# Side-chain replacements in a minibinder against a Novosphingobium polyketide cyclase

The target was a polyketide cyclase from Novosphingobium.

Target sequence: MMKAYALAMAAGLAAWGSPAMAETPAYQTIHLEQDVARPAAQVWARIGRFCDIGEWLHAPCRLVAGKDGEVGAVRDLNNGRVIEVIVGRTDLSYTYAMPDGMVEGQAFYHGNLAVVPVTKSTSRLVYSILYMDKGAGDEAGIKERREKRVQRFGEALKTMKALSEAKRDK

Starting binder sequence: MKTVDELMKEYGLDPEELQDDPEFQAEFEEYKKAIEEAGLLLNPDASWKEFLVYKLYMMELKERNRKRR

Folding the sequences together gives this model.
């Protein structure tokens, strides 16, 4: 099949799959958890819409394509600076990707936000992040950037906890 | 921003044809393997359609950057 789109897709995957220089880190991973004193469905209802990130990460957000919570939903963050698309979901989670080229020195960025039930009245927020840091040879910079992301998303989880535990007016 | 359906139409792609395209399916398996080997938890129902959404937006934004030159 020689459709231009099929060739472009293959070329894109090939570029992604070749980080084989031995001295360059391939991937950075982050996994963060936050306990919440509320049932999982209640937590997800409070913070799981795609643009709820505007409240808990303080990034202005607009849904600019697709249907909220579904694969293909696209959010615009920080007034056009970043685009993210949902590429997977369950009832209480979504996985999103930031296309390459939006953050310099970063590739293959994926994030997953999930709420996991713990008891009938408690749950756990889980945030997982995967990306390549292209700062070849700069091990200290790679570590510092990862630590800043850990801090930023750790604070976001605390905010999501506070929002979820806030007293309801019902 | 263009929707998945608008991008599919713009690129002339048919999901039924892609479902049966062995090159596309091989790309999907490579994507799935890379995500899992890197330790990120995949959505349990991750499918080739979800991979297509990823590829569509990767291609669309790459094309936008090319046109800006």

All structures and binding effects were computed rather than measured.

## Trial 1: L56R

Binder Leu56, in helix 4, had no lasting contact with the target. With L56R, the binder was predicted to rank far below the starting design, which remained the current lead. The variant could not be placed reliably on the target. The leucine may have supported the binder's own fold, a role poorly suited to a charged arginine.

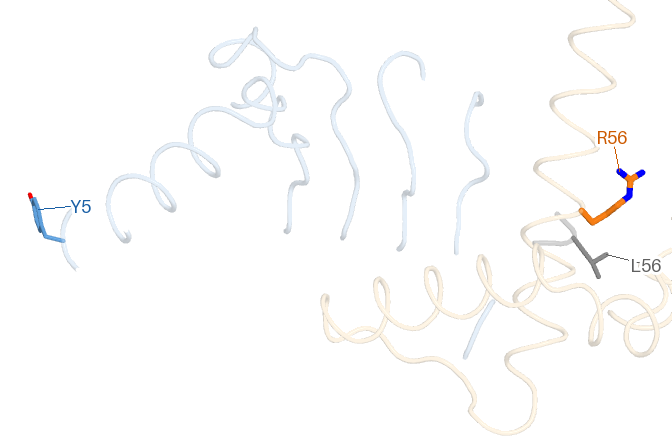
L56R near target Tyr5, with the old side chain in gray, the new one in orange and target residues in blue. Throughout, dashed lines are the polar contacts of just the one model drawn; the text counts only contacts that most of the models share.

## Trial 2: Y57R

Binder Tyr57, in helix 4, lay against the target's strand residues Val74 and Val85. Predicted binding was essentially unaffected by Y57R, which was not kept. Arg57 retained both valine contacts and hydrogen-bonded to the backbone of target Gly72, its long aliphatic stem probably standing in for the ring. The binder also moved: its Glu23, Phe24 and Glu27 engaged target Tyr5, while its Met1, Tyr54 and Met59 lost target Val64, Phe108 and Tyr5, respectively.

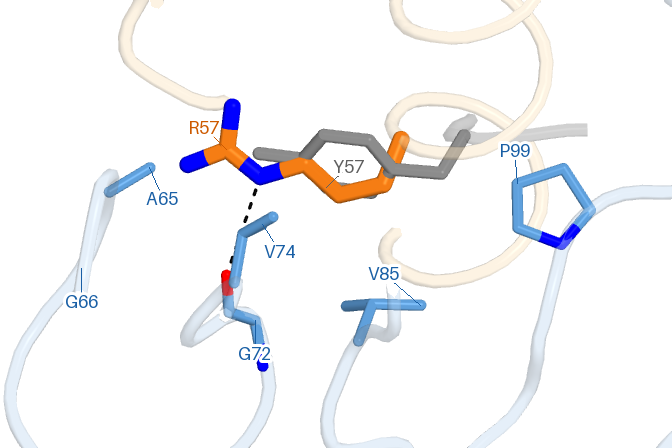
Y57R with target Gly72, Val74 and Val85.

## Trial 3: Y11V and E50T

Binder Tyr11, in helix 1, touched target Tyr5, and binder Glu50, in helix 4, touched target Val71 and Val87. With Y11V and E50T in place, the binder was expected to fall far short of the current lead. No dependable complex emerged. Both new residues were β-branched and may have destabilized their helices, but their effects could not be separated.

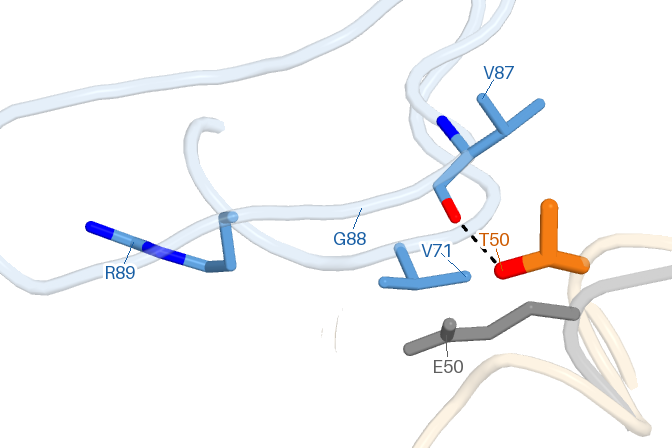
E50T with target Val71 and Val87.

## Trial 4: Y31L

Binder Tyr31, in helix 3, rested on target Phe108 and His110 and hydrogen-bonded to the histidine. The Y31L variant was predicted to lose much of its affinity, and its position on the target was uncertain. Leucine offered neither an aromatic face nor a hydroxyl, and this pair of target rings probably favored one or both.

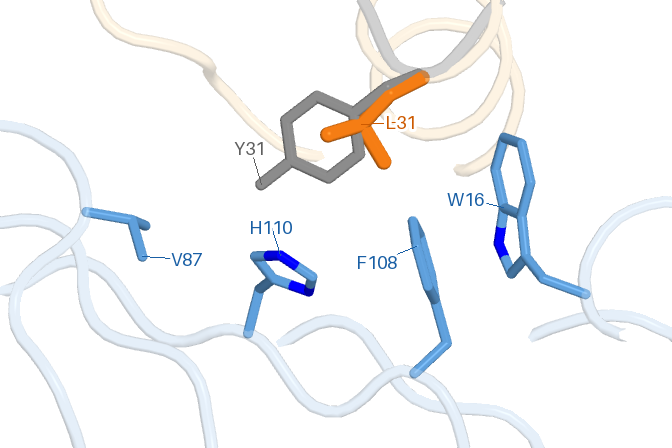
Y31L, overlaid on the earlier design's pose, with target Phe108 and His110.

## Trial 5: K2A

Binder Lys2, in the N-terminal loop, only grazed target Ala65. The model suggested that K2A left affinity about where it was, and the replacement was not adopted. Ala2 made the same marginal contact, so the lysine apparently contributed little. Binder Met59 lost its contact with target Tyr5 at no evident cost.

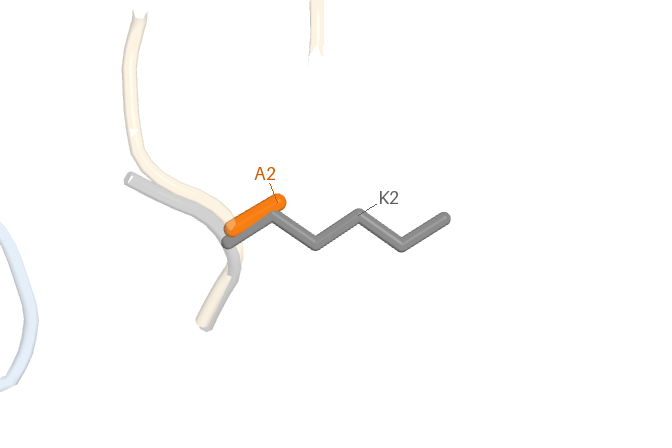
K2A, with no target residue near enough to be drawn.

## Trial 6: E27K

Binder Glu27, in helix 3, met the target's helical residues Ala10 and Leu13. Once E27K was introduced, binding was expected to decrease relative to the current lead. Lys27 retained only Leu13, and the binder settled differently, with its Glu50 reaching target Gly88 and its Met59 leaving target Tyr5. The charge reversal may have disturbed the fit against this target helix, although no salt bridge was lost.

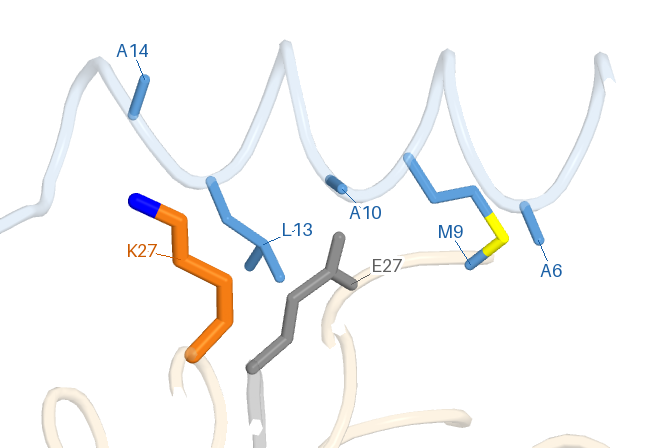
E27K with target Ala10 and Leu13.

## Trial 7: E30Q and Y31F

In helix 3, binder Glu30 brushed target Trp16, while binder Tyr31 contacted target Phe108 and hydrogen-bonded to His110. With E30Q and Y31F, the binder was predicted to rank far below the current lead, with no credible binding geometry. Phenylalanine, like leucine in trial 4, lacked the hydroxyl. This pointed to a role for the hydrogen bond, though E30Q could also have been responsible.

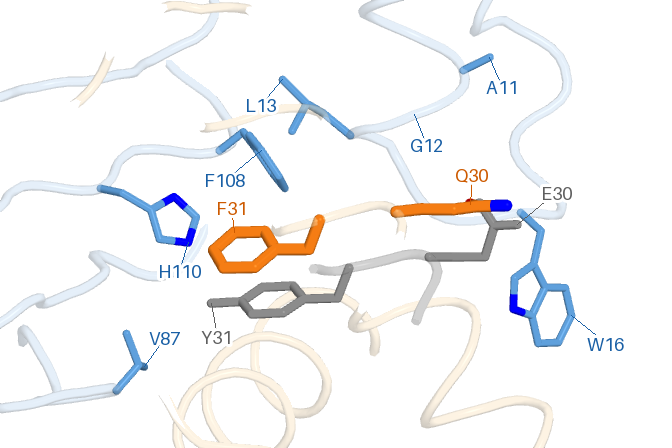
Y31F and E30Q with target Trp16, Phe108 and His110.

## Trial 8: L52Q

Binder Leu52, in helix 4, did not consistently touch the target. Predicted binding suffered with L52Q. Gln52 also stayed out of contact, yet the binder was repositioned and its Met59 parted from target Tyr5. That contact had been dispensable in trial 5, so a likelier cause was that the polar amide loosened the binder's internal packing.

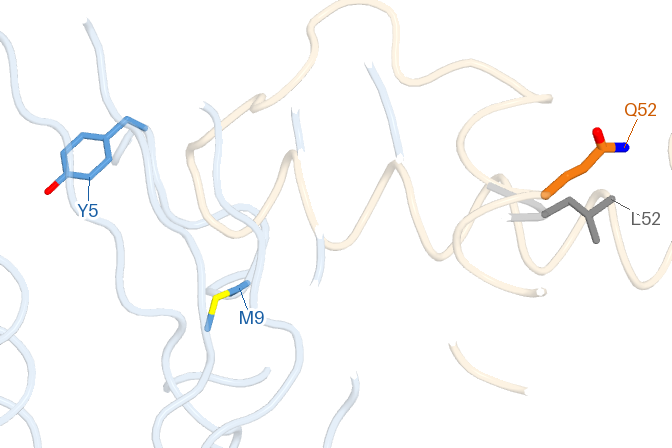
L52Q near target Tyr5 and Met9.

## Trial 9: E50D

Binder Glu50 lay across the target's Val71 and Val87. With E50D in place, the binder was predicted to outbind the starting design, and it became the current lead. Asp50 touched both valines only lightly, so added contact did not explain the gain. The shorter side chain may have held its charge farther from this nonpolar surface.

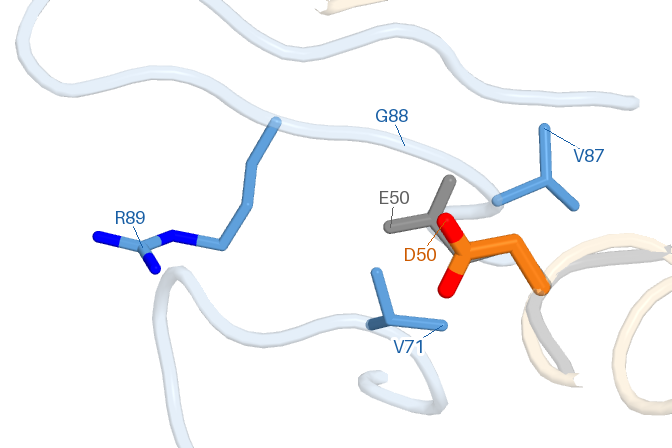
E50D with target Val71 and Val87.

## Trial 10: Y54I

Binder Tyr54, in helix 4, spanned target Val87, Ala97, Phe108 and His110. The Y54I variant was predicted to bind far more weakly than the current lead and could not be docked convincingly. Isoleucine was hydrophobic, but probably too short to bridge this broad patch as the flat ring had.

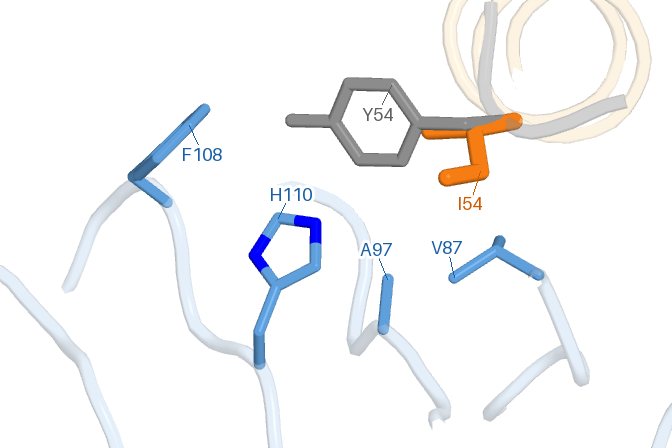
Y54I, overlaid on the earlier design's pose, with target Val87, Ala97, Phe108 and His110.

## Trial 11: K55Y

Binder Lys55, in helix 4, formed no persistent contact with the target. The model suggested that K55Y left affinity far lower than before, and it gave no trustworthy complex. The contacts offered no explanation, although a rigid ring might have crowded its neighbors where a flexible lysine had fitted.

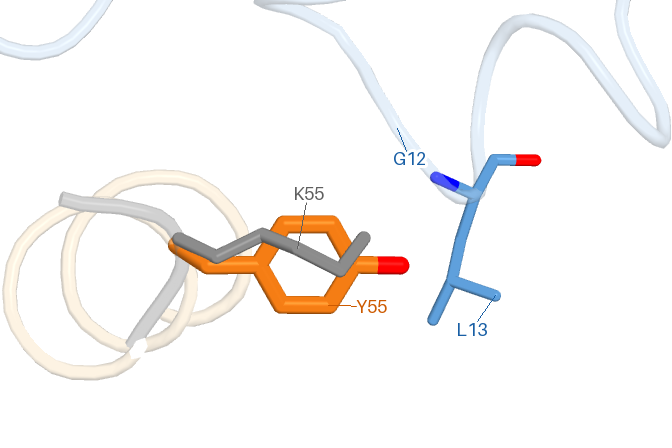
K55Y near target Gly12 and Leu13.

## Trial 12: E30V and Y57V

In the current lead, binder Glu30 had no regular target partner, while binder Tyr57 covered target Val74 and Val85. Once E30V and Y57V were combined, binding was expected to drop steeply, and the binder's placement was unresolved. Val57 probably lacked the reach of tyrosine or arginine, but valine is also a poor helix former, so either replacement could have done the damage.

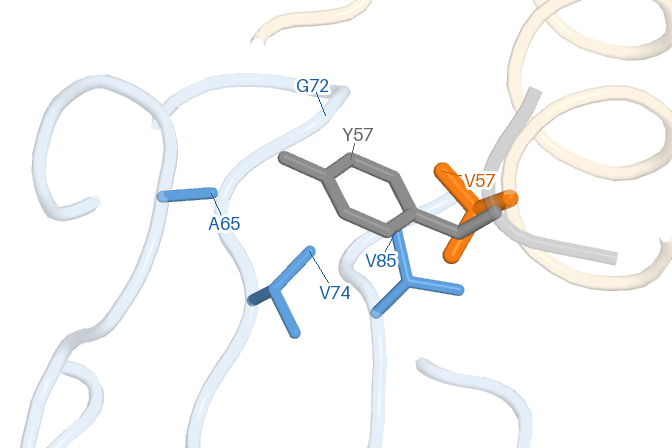
Y57V with target Val74 and Val85.

## Trial 13: Y54P

Binder Tyr54 contacted target Val87, Ala97, Phe108 and His110. With Y54P, the binder was predicted to rank far below the current lead, and no reliable arrangement was found. Like isoleucine, proline removed the aromatic ring. Lacking a backbone amide hydrogen, it probably also disrupted helix 4.

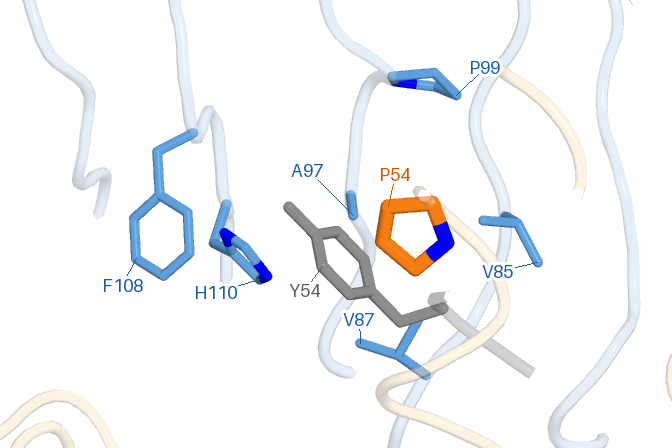
Y54P, overlaid on the earlier design's pose, with target Val87, Ala97, Phe108 and His110.

## Trial 14: Y57L

Binder Tyr57 sat over target Val74 and Val85. Predicted binding suffered severely with Y57L, and the complex was poorly defined. This isolated replacement indicated that hydrophobicity alone was insufficient here. Because arginine had been tolerated, the site seemed to favor a long side chain with a flat, polar end.

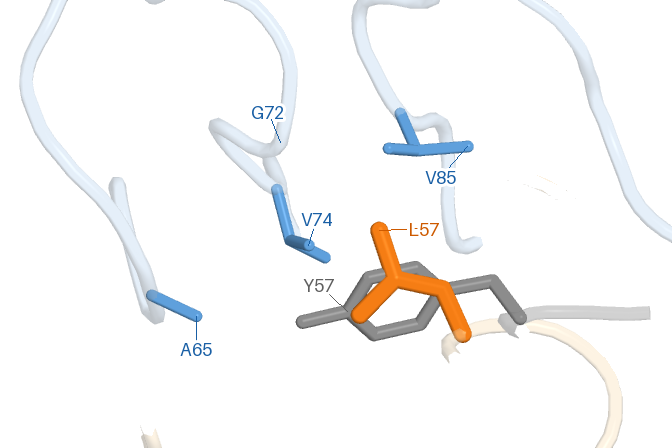
Y57L with target Val74 and Val85.

## Trial 15: M58Q

Binder Met58, in helix 4, leaned on the target's loop residues Pro99 and Asp100. With M58Q in place, the binder was predicted to outbind the current lead, and the replacement was carried forward with E50D. Gln58 only skimmed Pro99, but its neighbors closed in: binder Tyr57 reached Pro99, binder Leu61 met Asp100, and binder Asn65 hydrogen-bonded to Asp100. Glutamine may have suited the acidic loop better and let helix 4 settle against it.

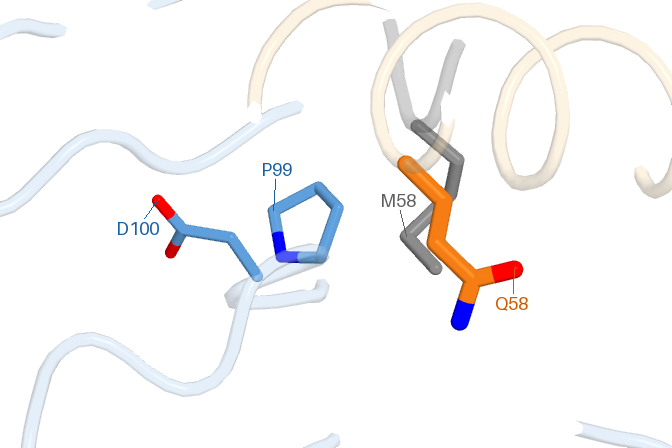
M58Q with target Pro99 and Asp100.

## Trial 16: F51L and Y57Q

In helix 4, binder Phe51 had no stable target contact, while binder Tyr57 now touched target Val74, Val85 and Pro99. The variant with F51L and Y57Q was predicted to lose affinity sharply and had no well-defined binding mode. Gln57 was polar but shorter than tyrosine or arginine, consistent with a need for reach. Leu51 might also have weakened the binder's core, so neither replacement could be singled out.

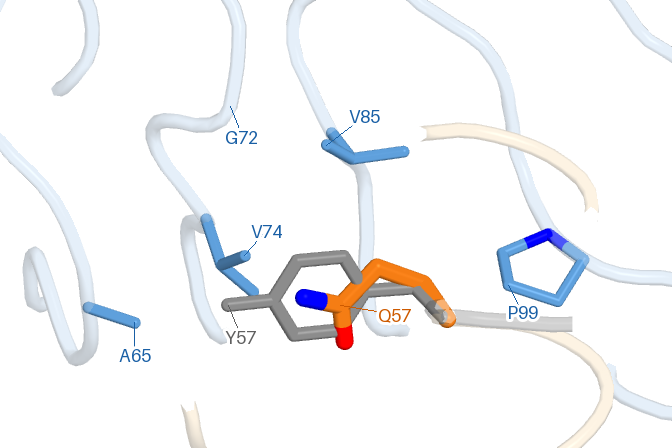
Y57Q with target Val74, Val85 and Pro99.

## Trial 17: I35M and L42M

Binder Ile35, in helix 3, contacted target Phe108 and His110, and binder Leu42, in the following loop, contacted target Thr95. The model suggested that I35M and L42M together left affinity higher than before, and both were kept. The methionines retained the same partners, while binder Asp50 lost target Val87. Flexible, unbranched side chains may have fitted this surface more closely, but the contacts did not explain the gain, and neither replacement was tested alone.

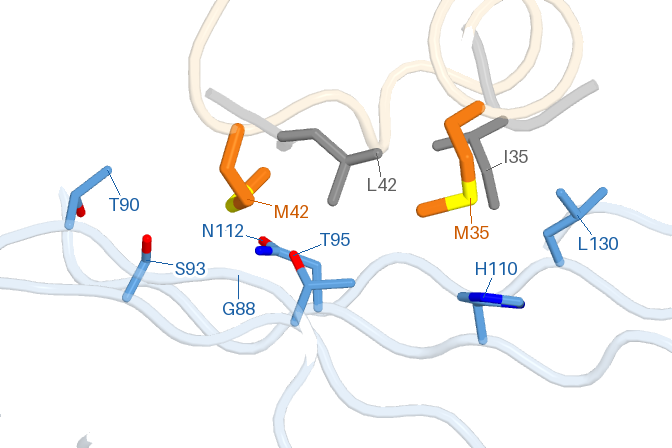
L42M and I35M with target Thr95, His110 and Leu130.

## The final design

The best design carried I35M, L42M, E50D and M58Q. It was predicted to bind far better than the starting design, and its interface was modelled with confidence.

Final binder sequence: MKTVDELMKEYGLDPEELQDDPEFQAEFEEYKKAMEEAGLLMNPDASWKDFLVYKLYQMELKERNRKRR

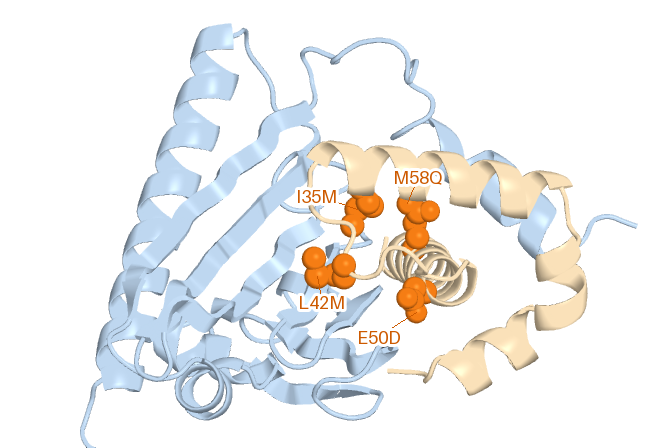
The final complex, with the target in pale blue, the binder in pale orange and side chains that differ from the start as orange spheres.

## What the predictions favored against this target

The predictions favored binder tyrosines over the target's largely nonpolar strands and adjoining loops. Tyr31 met target Phe108 and hydrogen-bonded to His110, Tyr54 spanned target Val87, Ala97, Pro99, Phe108 and His110, and Tyr57 covered target Val74, Val85 and Pro99. Only arginine at position 57 was tolerated among the substitutes tried. Nonpolar binder residues extended this surface, with Met1 on target Val64, Ala65, Val74 and Ile83, and Leu40 on target Leu130, though neither was varied. Methionines at binder positions 35 and 42 were favored as a pair.

Nearby, the predictions preferred polar binder residues that made little contact themselves: a short aspartate at 50, beside target Val71, and glutamine at 58, which accompanied a hydrogen bond from binder Asn65 to target Asp100. Glutamate was preferred over lysine at binder position 27, where it hydrogen-bonded to target Tyr5 in the final model.

The predictions argued against shortening the binder's tyrosines at 31, 54 and 57 or placing proline at 54. They also disfavored the polar or charged replacements of binder Leu52 and Leu56 and a bulky ring in place of binder Lys55. These helix 4 positions mattered despite lacking persistent target contacts, probably because they helped hold the binding surface in shape.